# Antibody mutations against dynein light chain Tctex-type 1

The target, dynein light chain Tctex-type 1 from Oomycota: MSCGRPFKRRKIIMENAAYEFHQIQDEVKKITQEIPEKVLSGHTYHAADVHEWTTDISSQCLKELKGVANGSAGFKYIVNCTILQKRNAGYHTNSSCFWDAERDGSVSIRWENATMTCVLTVYCVSLQ

The starting antibody Fv, with its heavy and light variable domains: VH: QVQLVQSGAEVKKPGASVKVSCKASGYDFDVYYINWMRQAPGQGLEWMGWILPLSGRTKYADKFQGRVTFTLDTSISTAYMELSRLRSDDTAVYYCAREQLRLFGALPYWGQGTLVTVSS VL: DVVMTQSPLSLPVTLGQPASISCRSSQSVLTTYGIALLHWYLQKPGQSPQLLIYKVSNRFSGVPDRFSGSGSGTDFTLKISRVEAEDVGVYYCMQGVNNTATFGQGTKLEIK

Computed backbone of the complex, before any changes:
Amino acid sequence: MSCGRPFKRRKIIMENAAYEFHQIQDEVKKITQEIPEKVLSGHTYHAADVHEWTTDISSQCLKELKGVANGSAGFKYIVNCTILQKRNAGYHTNSSCFWDAERDGSVSIRWENATMTCVLTVYCVSLQ
Amino acid sequence: QVQLVQSGAEVKKPGASVKVSCKASGYDFDVYYINWMRQAPGQGLEWMGWILPLSGRTKYADKFQGRVTFTLDTSISTAYMELSRLRSDDTAVYYCAREQLRLFGALPYWGQGTLVTVSS
Amino acid sequence: DVVMTQSPLSLPVTLGQPASISCRSSQSVLTTYGIALLHWYLQKPGQSPQLLIYKVSNRFSGVPDRFSGSGSGTDFTLKISRVEAEDVGVYYCMQGVNNTATFGQGTKLEIK
């Protein structure tokens, strides 16, 4: 679950670089790992509840991301949250992104328990 | 600056209820879990539960289930803890604390505490 | 139910000497990702608790480097390399698994 491959940029080196994904990557990963654990731990899959769970996860994630980089608005964020019931069936997903691989990036986390799998992906697009 | 300011000390009789407030400032109130703890005189810390302001979802420690209720007034960034059917062994200092998800659920910010005394 | 057991419960220490506090959980404190949700707090006399160490070994902002945490499985340790007068108070470990929290009984550190 990752976006495209990087491509080489041709540019003059400048002292004032924009915010880059690698600067926030660890913080974004912490946020992405902890929110599904917080929201889903102790629950079993229920079709009636998954809308609320996905909404809670994505909303909390976006609010936490707003505070990354000392409250700076250096990135736009896209959050995708998928919850799957475990039914002994295969699942495959892929993301492809046409972006600046040196500045932009994504984190994808798989959370699961006995009855369900949650895939939470955060895309971070630099606002140069 | 993150601050949690709690309501003042209360004296209650057995069988009554108490409602402690926790006013938050310096951050986005909606996204951070507010945990409640208490500490009886000379004793250790005891977790009572949490509330998420974003959704109003709560979790209560088993010991307090059925006696404690967490509520919110989001317009003034305030959380409330109400404990009913008070007993003398509910005498304690009650704390609110903001959970920090990026610190893996640790509690970096605490209110000053509210002494609740239950006596006949 | 996770039970957190601290030892010792009372810890008199000579100023400038090291101190060590143990915390044991009755069961695993790991998330589904293998992350141990074990934190340490200090409550100085007359004050609210303050966070010292989160996730076993990470010092919170402003905490002196004489404080360190370690451990794995169900056994965790807080160490102070050289105790100072300002370190007096009650130390608590806390676990946070399954959206709950459980504190140890506390360890009262005093200068003897």

The site is mostly helical. One stretch of the target presents I31 among charged residues, including E27, K30, E34, E37 and K38. Another offers acidic E52, D56 and E64 alongside S59, Q60 and K63. The heavy chain spans both, while the light chain meets target Q33, E37 and K38, the loop residue S41, and the strand residues I109 and W111.

Antibody residues are marked heavy or light and numbered sequentially along each chain. Each design mutates the parent sequence, the best so far, and replaces it only if predicted to bind better. All structures and outcomes here are computed predictions, untested by experiment.

## Heavy L101Y

What happens when tyrosine replaces this CDR-H3 leucine?

The design is predicted to bind worse. Heavy L101 lightly brushes target E34, I35 and E64, whereas the tyrosine variant cannot be placed reliably on the target. The larger, more rigid side chain may not fit between these helical residues.

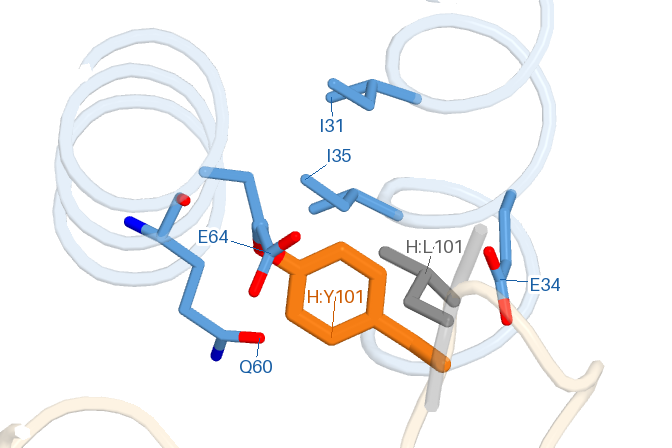
Heavy L101Y, with the old side chain in gray, the new one in orange, and target I31, E34, I35, Q60 and E64 in blue. In every panel, a dashed line is a polar contact in that particular model; the text counts only contacts that most of the models share.

## Heavy R102L

How does trading arginine for leucine in CDR-H3 affect the design?

The predicted effect is positive, and the mutation joins the parent sequence. The arginine lies against target E27 and I31 and forms salt bridges with E27 and E64. Leucine instead rests on target K30 and hydrogen-bonds through its backbone to E34. Elsewhere, heavy D30 gains a salt bridge with target K63 and light N98 meets target G42, while light Y33 leaves target I109.

Exposed salt bridges often contribute little because both charges must shed water to pair, so the rearranged contacts may more than repay their loss.

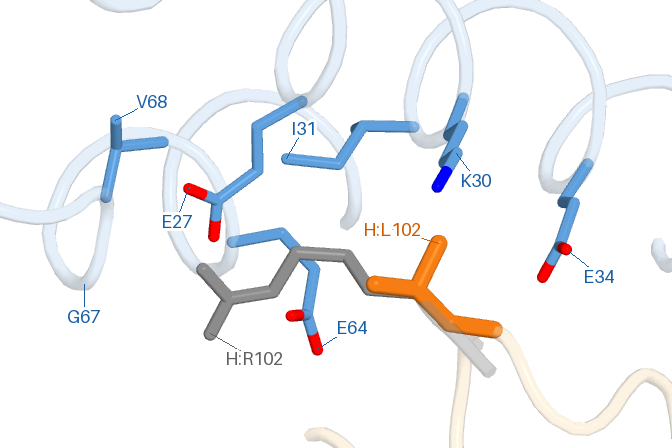
Heavy R102L with target E27, K30, I31, E34 and E64.

## Heavy G105D

What does an aspartate do in place of this CDR-H3 glycine?

Predicted binding is about the same, so glycine stays. It has no stable contact with the target, and aspartate only grazes target K38. Meanwhile, target E34 loses its packing with heavy L101 and its hydrogen bond to the heavy L102 backbone, which may offset any charge attraction.

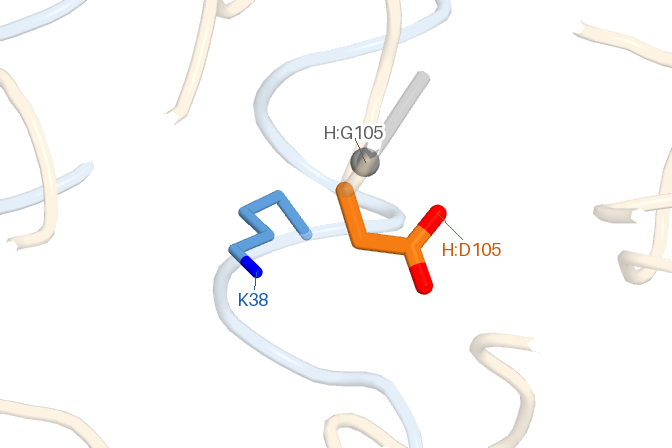
Heavy G105D with target K38.

## Light N99R

How does arginine compare with asparagine here in CDR-L3?

It is strongly disfavored by the calculation. Light N99 sits against target K38 and hydrogen-bonds to both its backbone and its side chain. With arginine, no dependable complex emerges. A long, positive side chain probably cannot reproduce that close polar fit beside a lysine.

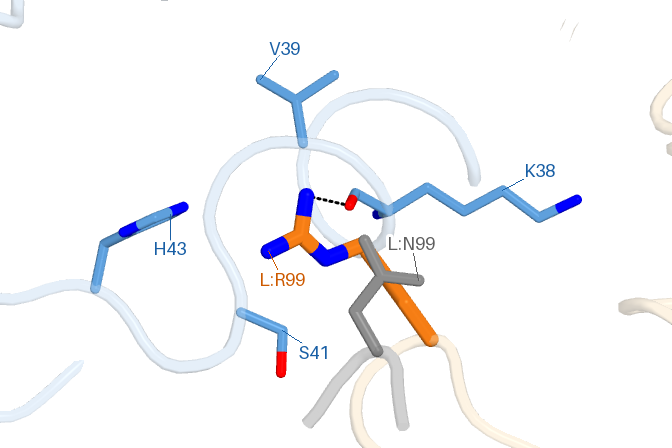
Light N99R with target K38, V39, S41 and H43.

## Heavy R57Y

What follows if this CDR-H2 arginine becomes tyrosine?

The design is expected to be a much weaker binder. In the parent sequence, heavy R57 forms a salt bridge with target D56 and a hydrogen bond to the backbone of target V39. The variant's position on the target is uncertain, plausibly because neutral tyrosine cannot replace the charge pairing.

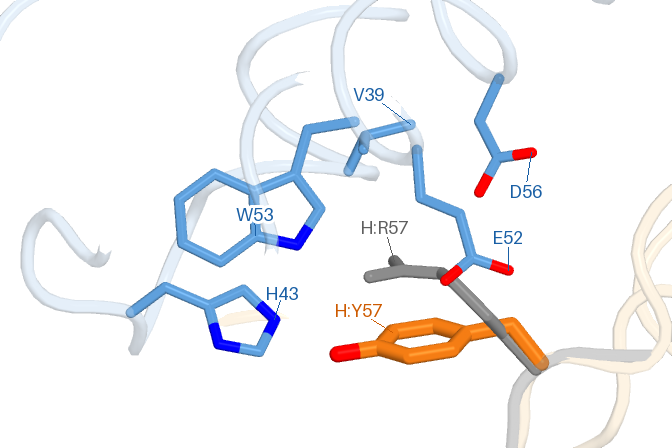
Heavy R57Y with target V39, E52, W53 and D56.

## Light T32E

Does it matter whether this CDR-L1 position holds threonine or glutamate?

With glutamate, the antibody is predicted to bind far worse. Light T32 hydrogen-bonds to target E37 and W111 and nestles against the tryptophan. The mutant has no well-defined binding mode. Glutamate lacks threonine's hydroxyl donor and would bring a negative charge close to target E37, a likely source of repulsion.

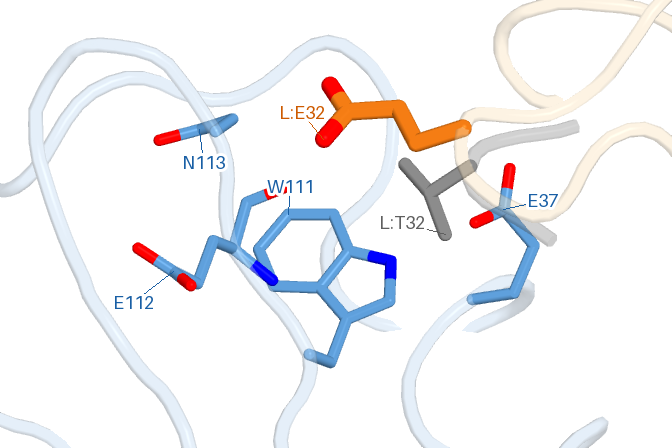
Light T32E with target E37, W111, E112 and N113.

## Heavy R57W

How does tryptophan fare in place of the CDR-H2 arginine?

The predicted effect is large and negative. Arginine's links to target D56 and the V39 backbone give way to an arrangement too uncertain to interpret. Since tyrosine behaves similarly, aromatic bulk seems a poor substitute for a flexible, positive side chain at this acidic patch.

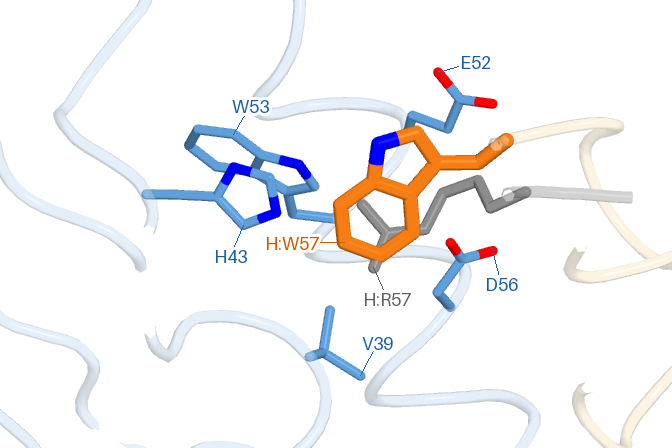
Heavy R57W with target V39, E52, W53 and D56.

## Heavy L52Y

What changes when this CDR-H2 leucine becomes tyrosine?

The calculation has no clear preference, and the parent sequence keeps leucine. Either residue leans on target Q60. With tyrosine, heavy L102 reaches target E27 and light Y33 regains target I109. However, heavy D30 loses its salt bridge to target K63, heavy L102 its backbone bond to target E34, and light N98 its contact with target G42. These shifts appear to balance.

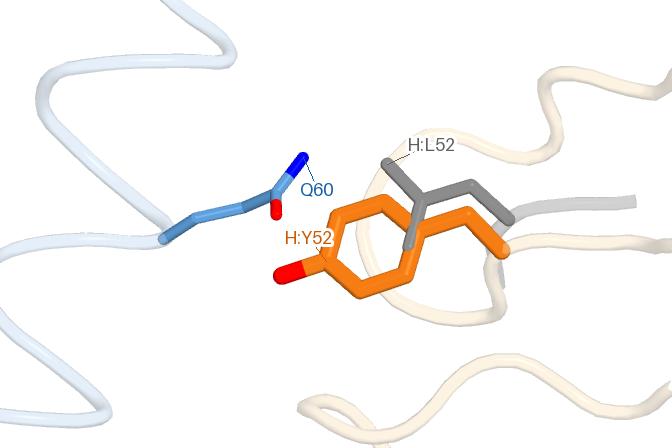
Heavy L52Y with target Q60.

## Heavy S55L

What is the effect of exchanging a small, polar CDR-H2 serine for leucine?

The mutation is favored by the calculation and is carried forward with heavy R102L. Serine hydrogen-bonds to target D56, whereas leucine lies across D56 and S59. Light T32 also gains a backbone hydrogen bond to target E37. Even polar helical residues offer carbon atoms to pack against, and covering them may be worth more than a hydrogen bond that water can replace.

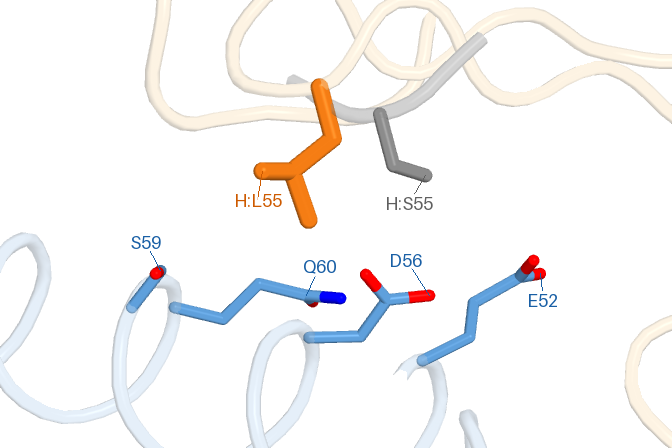
Heavy S55L with target E52, D56, S59 and Q60.

## Light N99I

How does the design respond to isoleucine at this CDR-L3 asparagine?

It is predicted to bind much worse. Asparagine's hydrogen bonds to target K38 are impossible for a hydrocarbon side chain, and the variant finds no convincing placement. With arginine also disfavored, the likely requirement is the compact amide, which can both donate and accept hydrogen bonds.

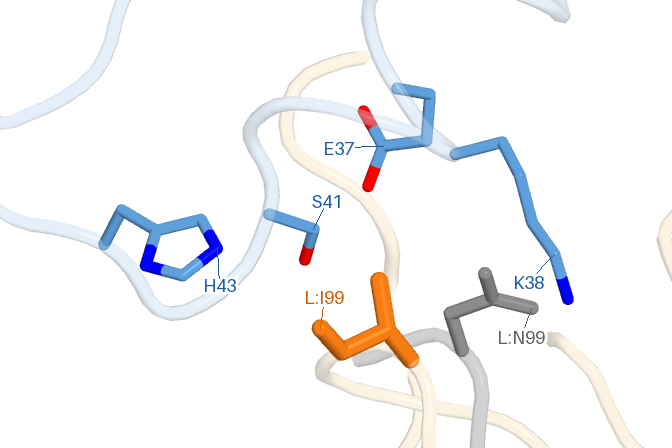
Light N99I with target E37, K38, S41 and H43.

## Heavy L101F

What does phenylalanine do in place of this CDR-H3 leucine?

A far weaker binder is expected. In the current parent sequence, heavy L101 is tucked against target I31, E34 and E64, but with phenylalanine the complex cannot be modelled reliably. Both aromatic replacements are disfavored, which points to the ring's size or shape more than to tyrosine's hydroxyl.

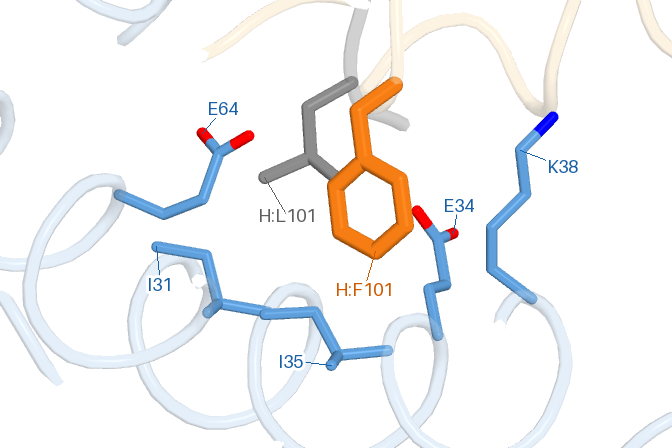
Heavy L101F with target I31, E34, I35, K38 and E64.

## Heavy L55D

What if the leucine introduced into CDR-H2 becomes aspartate?

The calculation strongly disfavors it. Leucine covers target D56 and S59, while the aspartate variant has no trustworthy docked structure. Serine can donate a hydrogen bond to target D56 and leucine can rest against it, but another carboxylate would probably repel it.

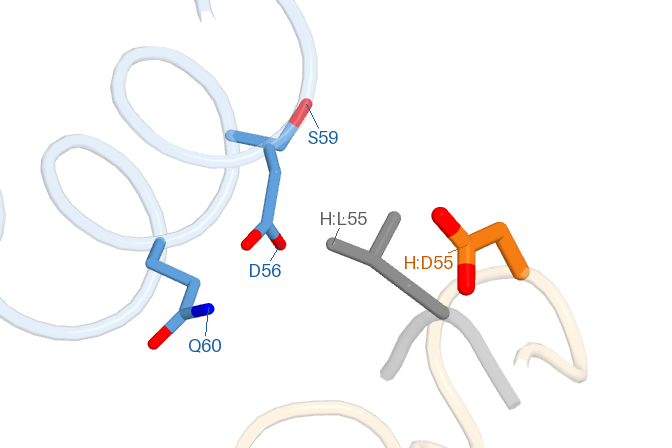
Heavy L55D with target D56, S59 and Q60.

## Heavy D30G

What comes of removing this CDR-H1 aspartate's side chain?

The predicted effect is roughly neutral, and aspartate is retained. Glycine gives up the salt bridge to target K63, but nearby heavy D28 forms one in its place. The two aspartates seem able to cover for each other.

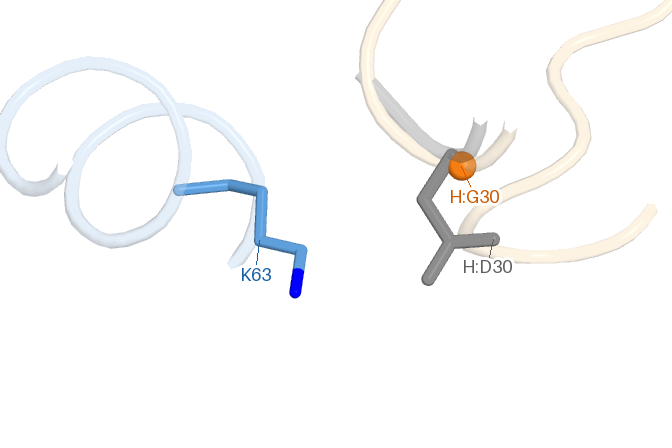
Heavy D30G with target K63.

## Heavy F104K

How does lysine compare with this CDR-H3 phenylalanine?

Predicted binding is far worse. Heavy F104 presses against target E34, so lysine might seem a natural charge partner, yet the variant settles into no clear position. The contacts do not establish why, though the ring's broad packing surface may matter more than charge.

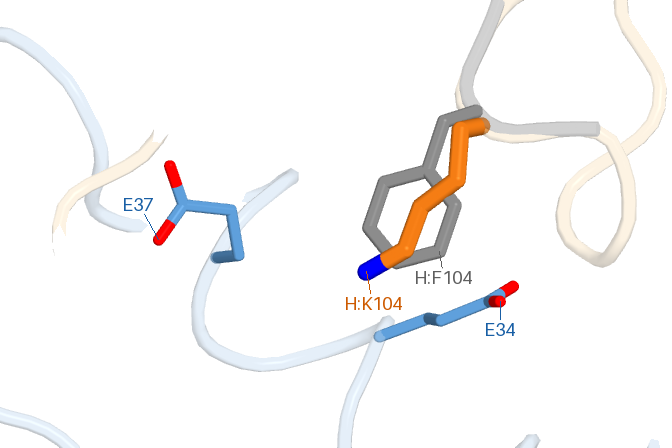
Heavy F104K with target E34 and E37.

## Heavy Y32K

What happens when lysine replaces this CDR-H1 tyrosine?

The design is expected to be a stronger binder and becomes the parent sequence. Tyrosine only skims target E64, whereas lysine forms a salt bridge with it. The benefit probably comes from adding a complementary charge where there is little packing to lose.

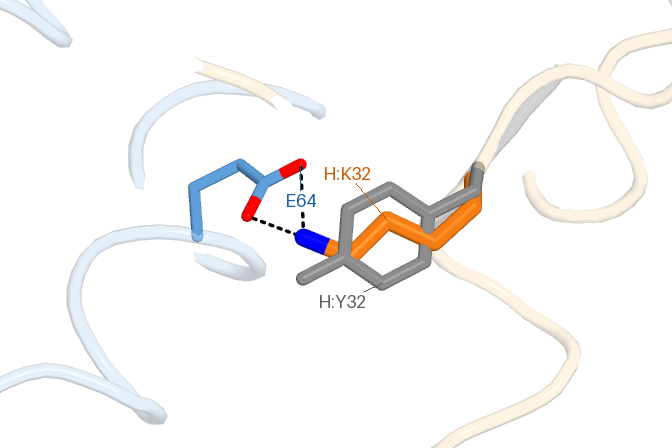
Heavy Y32K with target E64.

## Heavy K32H

How does histidine fare at that same position?

It is predicted to bind worse, so lysine stays. The salt bridge to target E64 dwindles to a glancing contact, and heavy F104 loses a backbone hydrogen bond to target E34. Histidine is shorter and mostly uncharged at neutral pH, supporting the inference that reach and positive charge matter here.

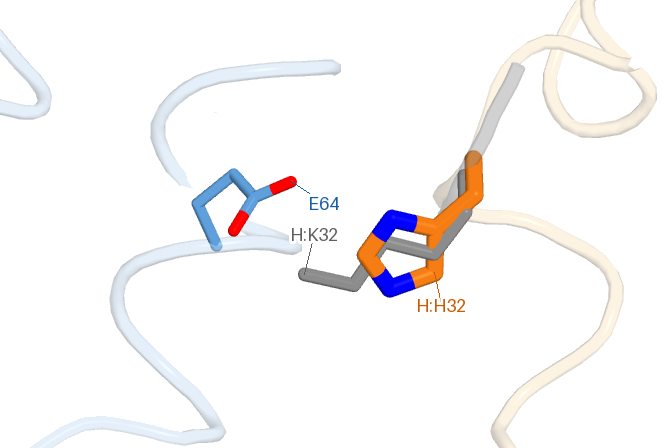
Heavy K32H with target E64.

## Heavy G105D with heavy S55L and Y32K present

What does this CDR-H3 aspartate do now that the parent sequence has changed?

Predicted binding again stays about level, and the mutation is not kept. Glycine sits at the edge of contact with target E34 and K38, while aspartate now makes a salt bridge with K38. Heavy F104 also gains packing against target E37, but heavy L102 and F104 both lose their backbone hydrogen bonds to target E34. The new charge pair may come at the cost of a loop shape that glycine allows.

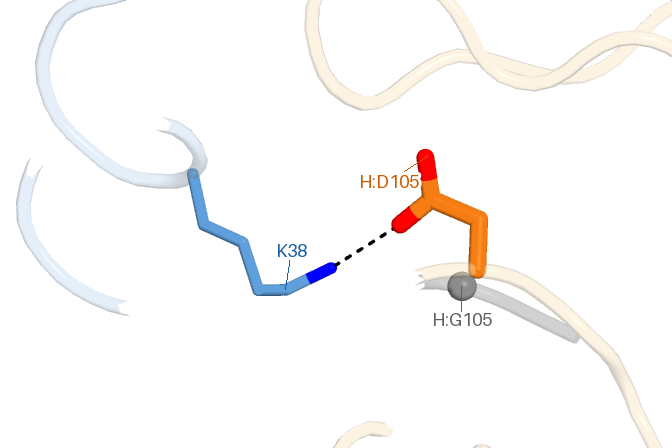
Heavy G105D with target K38.

## Heavy R102L, S55L and Y32K together

The best design carries these three mutations. It is predicted to bind far better than the start, with moderate confidence in the modelled interface.

Its sequence: VH: QVQLVQSGAEVKKPGASVKVSCKASGYDFDVKYINWMRQAPGQGLEWMGWILPLLGRTKYADKFQGRVTFTLDTSISTAYMELSRLRSDDTAVYYCAREQLLLFGALPYWGQGTLVTVSS VL: DVVMTQSPLSLPVTLGQPASISCRSSQSVLTTYGIALLHWYLQKPGQSPQLLIYKVSNRFSGVPDRFSGSGSGTDFTLKISRVEAEDVGVYYCMQGVNNTATFGQGTKLEIK

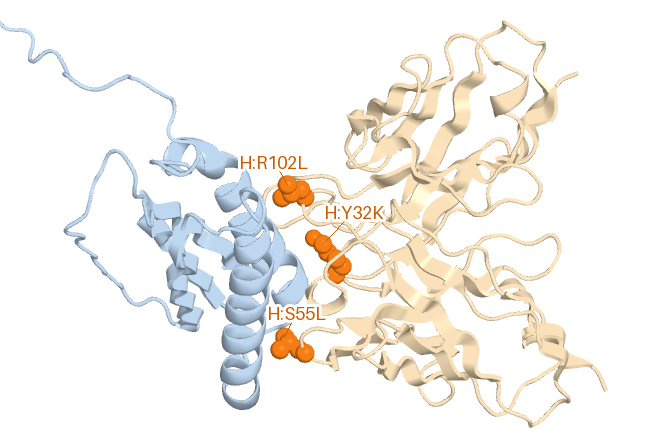
The whole final complex, with the target in pale blue, the antibody in pale orange, and the side chains changed by heavy R102L, S55L and Y32K as orange spheres.

## What this target wants from a binder

The predictions favor positive side chains at particular acidic spots: heavy K32 beside target E64, and heavy R57 beside target E52 and D56. Along the helical surface they favor nonpolar packing, with heavy L55 on target D56, heavy L102 on target K30, heavy F104 on target E34, and heavy L101 among target I31, E34 and E64. Compact hydrogen-bonding residues are preferred at light T32, facing target E37 and W111, and light N99, facing target K38.

Heavy Y33 and L54 around target Q60, heavy E99 at target K38, light Y33 at target W111 and light N98 at target S41 also support the modelled interface, although no mutation tests them. Heavy positions 30, 52 and 105 tolerate the replacements tried without a predicted gain.

The calculations argue against aromatic rings at heavy 57 or 101, acids at heavy 55 or light 32 where they would face target acids, lysine at heavy 104, and arginine or isoleucine at light 99. An added salt bridge appears to be favored when it leaves the surrounding packing and backbone hydrogen bonds intact.